Nanobody mutations against a Reichenbachiella tetratricopeptide repeat protein

The target was a tetratricopeptide repeat protein from Reichenbachiella, possibly a single domain of it, with this sequence: MEKGSVTKFDKIEDLSIDSADFPDDLVTENLASILEEQENYEKAISMYDKLILKNPEKKTYFASQIEKLKKLI

The starting nanobody, numbered sequentially along its chain, was: QVQLVESGGGLVQAGGSLRLSCAASGFTSAIHYAHWYRQAPGKEREWVAAINTRTGDTHYADSVKGRFTISRDNAKNTVYLQMNSLKPEDTAVYYCNVVALFPGGPPEEYWGQGTQVTVSS

Predicted structure:
């Protein structure tokens, strides 16, 4: 009987497959805007920090949002 | 006066490696975000890789993932692009790009003059 990775806690689970590669749907401009509207400025900044790398065609805009939000903290 | 100087380009055979450097000088604060771009003759400039120099977070274009590595040395104010398994399609002028954040002012974007990479088959 073959033991699967689902029956034991081991290091193989730490090497999750490529299909787990998109928590990127959590890093969005829409969510950053929502966090800003909720006055959660530190999380909004963290979101823009990631967007600069993920979506470089708008990097200057994201940098401007970071500077704006830092003034509100 | 702000300057970005790329170096490390050259002629290399397919399958070879090169390491590009982007030395930043004249900045009053640390570089926060750096990018590499490239432009082949007759093509639009293409984004290659990005790094947040504060956190070390990186992101890569699909065409270079697994072959190129962006890194930094904050003590030298320098960003690197290690290019392995080079292909003729990687032939381009490579440009360093920096976005600098300034307290009390708008962010500023800077470009280097570029360094030529030529990959022969």
């Amino acid at each position: 009987m073959e033991k699967g990775s689902v029956t034991k806690f081991d290091k193989i689970e730490d090497l999750s497959i490529d299909s787990a590669d998109f928590p990127d749907d959590l890093v969005t401009e829409n969510l950053a805007s929502i966090l800003e509207e909720q006055e959660n400025y530190e999380k909004a900044i963290s979101m823009y920090d990631k967007l600069i790398l993920k979506n470089p065609e708008k990097k200057t805009y994201f940098a401007s949002q970071i500077e704006k939000l830092k003034k509100l903290i | 006066q702000v300057q970005l100087v790329e170096s490390g380009g050259g002629l290399v055979q397919a399958g070879g490696s090169l390491r590009l450097s982007c030395a930043a000088s004249g900045f009053t604060s640390a570089i926060h975000y750096a990018h590499w771009y490239r432009q082949a003759p007759g093509k639009e400039r293409e984004w290659v890789a990005a790094i947040n120099t504060r956190t070390g977070d990186t992101h890569y274009a699909d065409s270079v993932k697994g072959r190129f590595t962006i890194s930094r040395d904050n003590a030298k104010n320098t960003v690197y692009l290690q290019m392995n398994s080079l292909k003729p399609e990687d032939t381009a002028v490579y440009y360093c790009n920096v976005v600098a954040l300034f307290p009390g002012g708008p962010p500023e974007e800077y470009w280097g003059q570029g360094t030529q990479v030529t990959v022969s088959s």

All structures and binding outcomes were predicted by computation, and nothing was measured.

The first candidate, V99L in CDR3, was predicted to improve binding over the starting design. Val99 had rested against target Lys59, and the longer leucine also reached target Ile52 and Ala63. This broader nonpolar contact probably outweighed the loss of packing between binder Leu101 and target Glu67. The candidate became the reference.

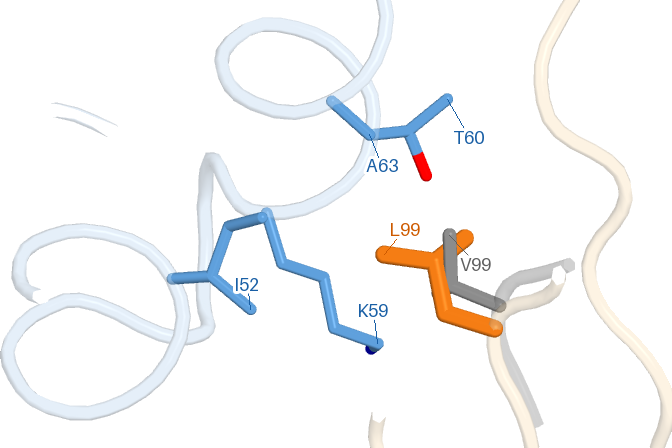
V99L is shown with target Ile52, Lys59, Thr60 and Ala63, with the old side chain gray, the new one orange and target residues blue. These views use one predicted model apiece and draw its polar contacts as dashes; a bond that most other predictions lack is treated as absent in the text.

A50F, in CDR2, came out far behind in the prediction. Ala50 had sat against target Leu53, but with phenylalanine no reliable complex was obtained. A space that suited a methyl group may have been too tight for an aromatic ring, and alanine was retained.

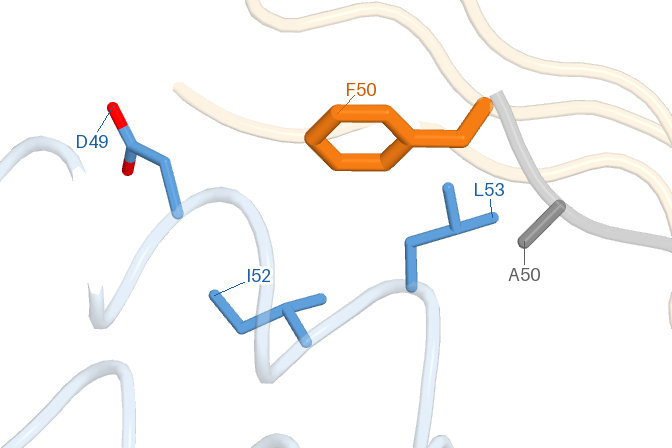
A50F is shown beside target Asp49, Ile52 and Leu53.

The CDR1 mutation H35V was expected to enhance affinity. His35 had contacted target Ile52, Pro56 and Lys59, and valine kept only Pro56 and Lys59. Elsewhere, binder Asn97 gained a hydrogen bond to target Lys59, and binder Trp47 gained packing against target Glu57. The smaller side chain plausibly let these neighbors settle closer to the target. This candidate became the reference, carrying V99L + H35V.

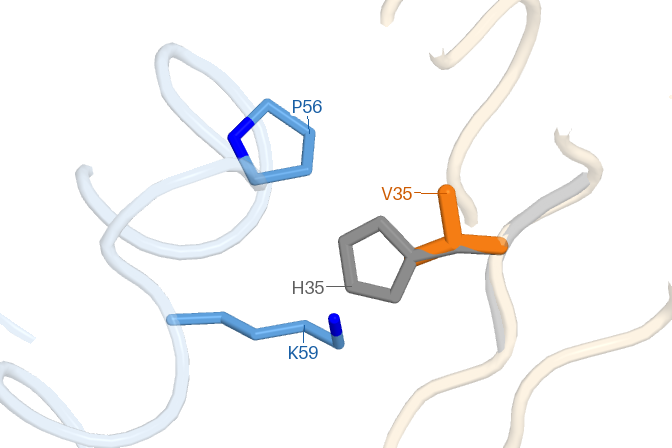
H35V is shown with target Pro56 and Lys59, the old binder overlaid on the new pose.

With I51D, in CDR2, the prediction fell behind the reference. Isoleucine and aspartate both only grazed target Leu53, so the contacts did not explain the result. Position 51 usually points into a nanobody's own core, where a charge would be poorly accommodated. The mutation was dropped.

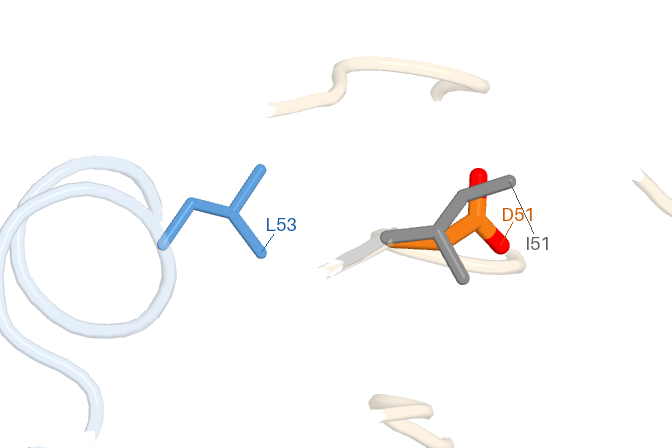
I51D is shown near target Leu53.

Y33F, in CDR1, was predicted to impair binding. Phenylalanine preserved the ring's packing on target Asp49 and Ile52 but lacked the hydroxyl for the hydrogen bond to Asp49. Binder Ala50 also lost its contact with target Leu53. The hydroxyl therefore appeared to help anchor this part of the interface, and tyrosine stayed.

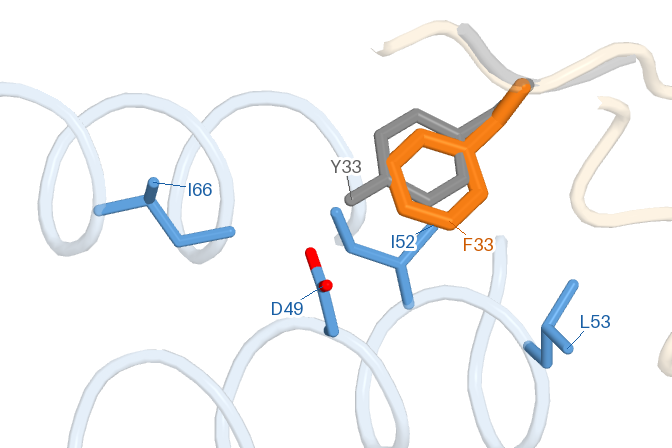
Y33F is shown among target Asp49, Ile52, Leu53 and Ile66.

The CDR3 candidate F102W came out about level with the reference in the prediction. Either aromatic side chain made only marginal contact with target Glu67, so the larger ring seemed to find no additional surface to cover. The reference was unchanged.

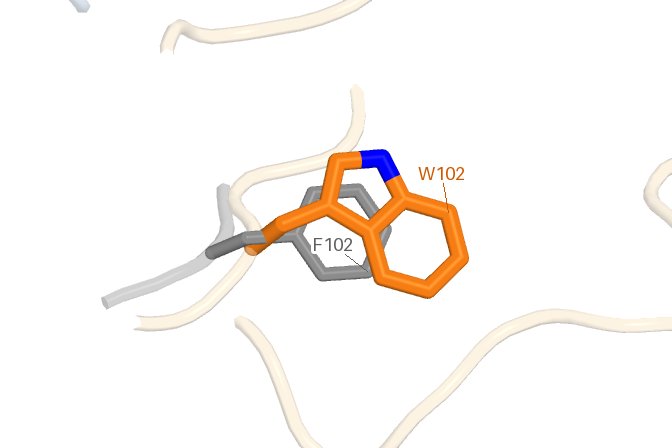
F102W is shown, with no target residue close enough to be drawn.

L101R, also in CDR3, was expected to reduce affinity sharply. Leu101 had packed against target Ala63, whereas arginine lay against target Glu67 and formed a salt bridge with it. Binder Glu109 also gained packing on target Lys59 and a hydrogen bond to target Thr60. The added contacts did not account for the decline, although an exposed salt bridge often contributes little because both charges are already well solvated. Leucine was kept.

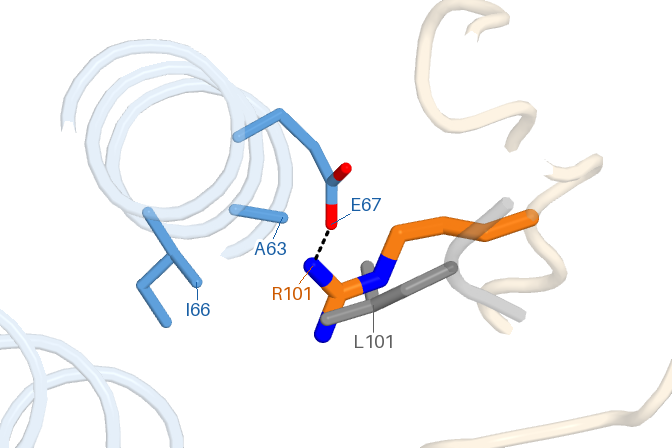
L101R is shown with target Ala63, Ile66 and Glu67.

The prediction placed T55S, in CDR2, ahead of the reference. Neither threonine nor serine held a consistent contact with the target, and the only gain was packing between binder Glu109 and target Lys59. Removing a methyl group may have subtly changed how the loop sat, but any such effect was indirect. The reference now carried V99L + H35V + T55S.

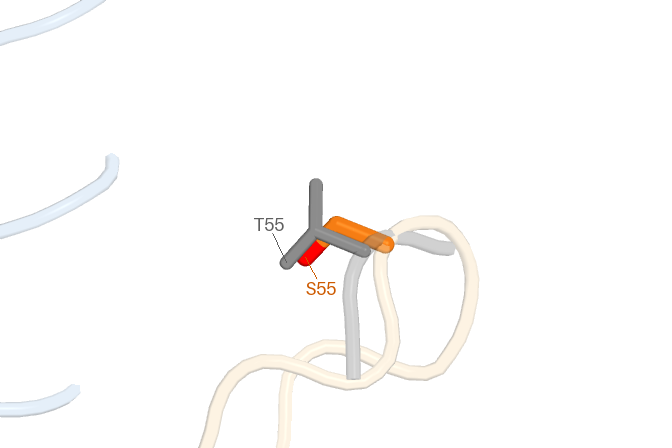
T55S is shown, with no target residue within drawing range.

L101Y was predicted to impair binding. In this reference, Leu101 only brushed target Ala63 and Glu67, while tyrosine packed on Glu67. Binder Arg54 gained a salt bridge to target Asp49 but also came near the like charge of target Lys70. Both tyrosine and arginine had thus engaged Glu67 without benefit, suggesting that a compact nonpolar side chain suited position 101 better. Leucine again stayed.

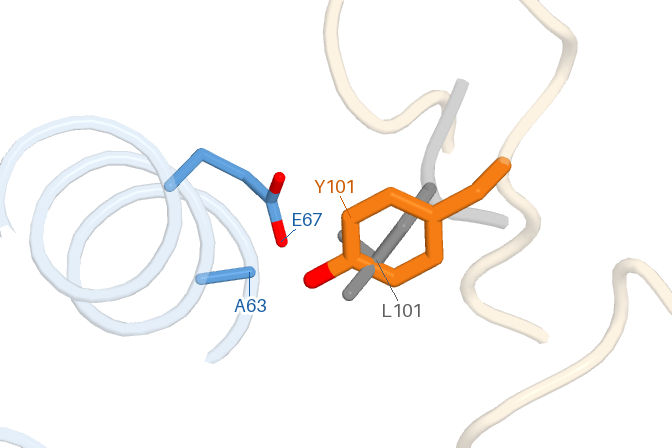
L101Y is shown with target Ala63 and Glu67, the old binder overlaid on the new pose.

The reversion V35H came out far behind in the prediction. Histidine regained target Ile52 alongside Pro56 and Lys59, while binder Leu101 and Pro107 gained packing on target Ala63 and Glu67, respectively. However, binder Asn97 lost its hydrogen bond to target Lys59, binder Glu109 lost its packing on that lysine, and binder Trp47 lost target Glu57. This mirrored H35V and supported the inference that the fit around Lys59 mattered more than the extra packing. Valine was retained.

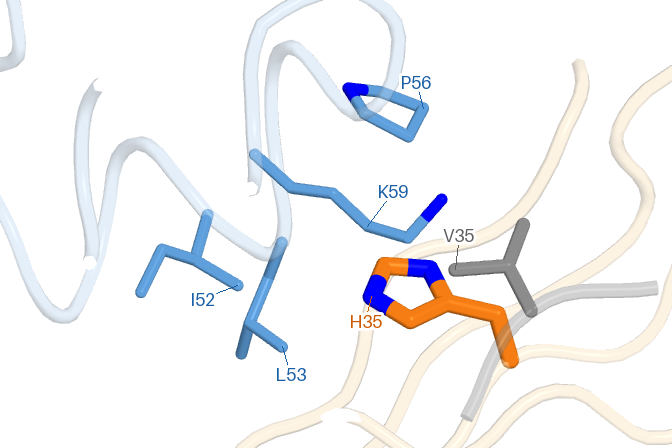
V35H is shown with target Ile52, Leu53, Pro56 and Lys59.

For E109W, in CDR3, a large reduction in affinity was expected. Glu109 had both packed against target Lys59 and formed a salt bridge with it, and the tryptophan candidate could not be placed on the target with confidence. Exchanging the complementary charge for a bulky ring probably disrupted the site around the lysine. The mutation was not carried forward.

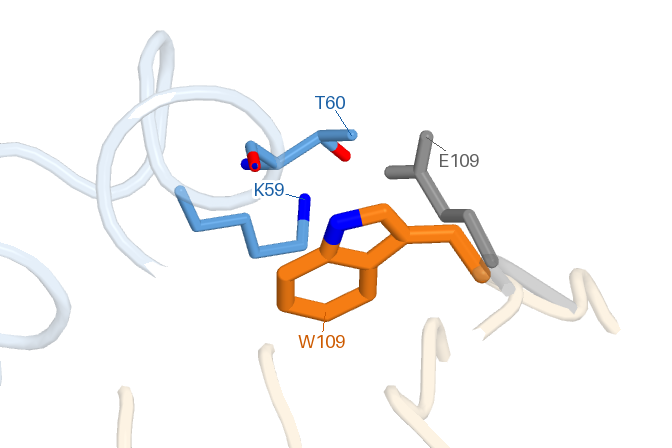
E109W is shown near target Lys59 and Thr60, the variant overlaid on the earlier design's pose.

Another CDR3 mutation, P107G, was predicted to impair binding. Pro107 had lain against Ala63 and Ser64 on a target helix, whereas glycine made no lasting contact. Losing the ring removed that packing surface and probably made the loop more flexible, so proline was kept.

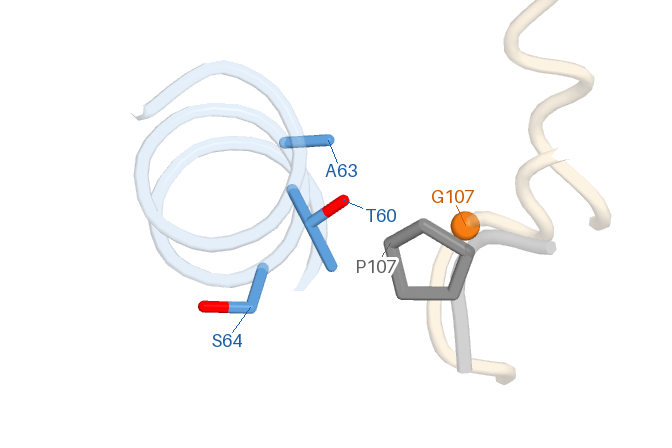
P107G is shown with target Thr60, Ala63 and Ser64.

L99P fell far behind the reference in the prediction. Leu99 had packed on target Lys59 and Ala63, but the proline candidate yielded no dependable binding pose. Proline lacks both leucine's reach and a backbone amide hydrogen, and it may have distorted the strand leading into CDR3. It was not adopted.

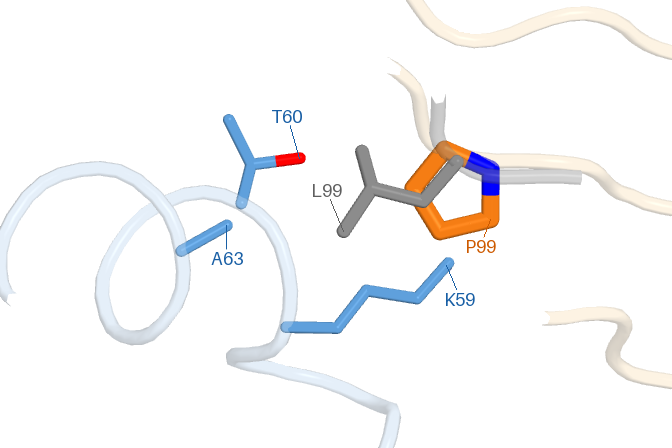
L99P is shown near target Lys59, Thr60 and Ala63, the variant overlaid on the earlier design's pose.

E108L, in CDR3, left the expected affinity essentially unchanged. Neither side chain engaged the target steadily, which suggested that the charge at position 108 mattered little, in contrast to that of neighboring Glu109. The reference remained as it was.

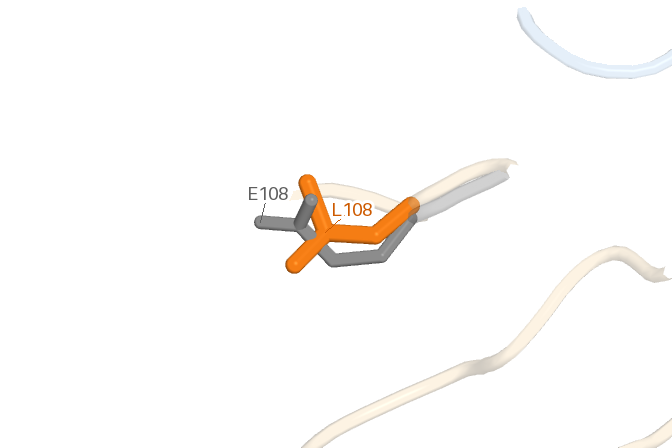
E108L is shown, with no target residue near enough to appear.

L99K was predicted to impair binding severely. The leucine's packing on target Lys59 and Ala63 gave way to a complex with no well-defined pose. Lysine would have put a positive charge beside target Lys59, on a patch that apparently favored a nonpolar partner. Leucine remained the best residue tried at this position.

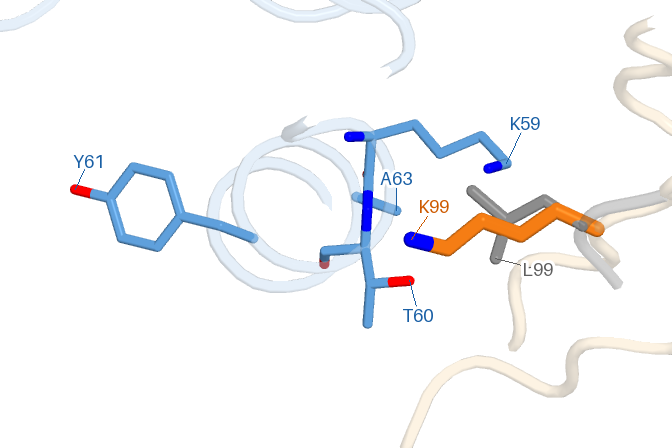
L99K is shown near target Lys59, Thr60, Tyr61 and Ala63, the variant overlaid on the earlier design's pose.

E109D was expected to reduce affinity. Aspartate kept the negative charge but only skimmed target Lys59 and Thr60, losing both the salt bridge and the packing that glutamate had made with Lys59. Taken with E109W, this suggested that the position needed an acidic group on a side chain long enough to reach the lysine. Glutamate was retained.

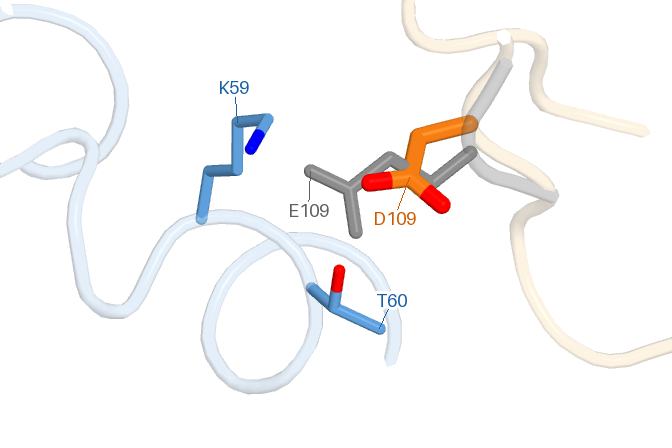
E109D is shown with target Lys59 and Thr60.

The best design overall carried V99L + H35V + T55S. It came out far ahead of the starting nanobody in the prediction, and its interface was modelled with confidence. Its sequence was: QVQLVESGGGLVQAGGSLRLSCAASGFTSAIHYAVWYRQAPGKEREWVAAINTRSGDTHYADSVKGRFTISRDNAKNTVYLQMNSLKPEDTAVYYCNVLALFPGGPPEEYWGQGTQVTVSS

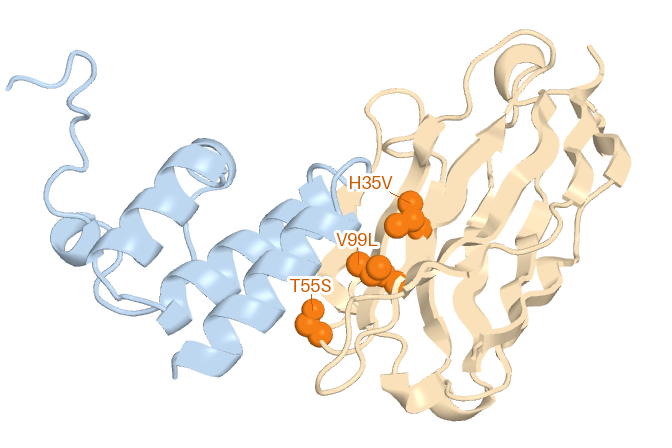
The final complex is shown with the target pale blue, the binder pale orange and the side chains that differ from the start as orange spheres.

Overall, the predictions favored a binder organized around target Lys59. In the final model, binder Glu109 formed a salt bridge with this lysine, Tyr37 and Asn97 formed hydrogen bonds to it, and Val35 and Leu99 packed against it. The preferred side chains were a long acidic one at position 109, a small nonpolar one at 35 and a larger aliphatic one at 99, which also covered target Ala63.

Around this center, the predictions favored the hydroxyl of binder Tyr33 for target Asp49, a small residue at binder position 50 against target Leu53, and binder Pro107 against target Ala63 and Ser64. Binder Trp47 covered target Pro56 and Glu57, Asn52 contacted target Asp49 and Leu53, and His59 contacted target Leu53 and Lys54, although these positions were not varied. Serine was preferred at binder position 55 for unclear reasons, while the mutations at 102 and 108 made little difference.

The binder changes that the predictions disfavored were added bulk at 35 or 50, aspartate at 51, loss of the hydroxyl at 33, proline or lysine at 99, glycine at 107, and a shorter or bulky uncharged residue at 109. Larger side chains reaching from position 101 toward target Glu67 were also disfavored, even when they formed a salt bridge.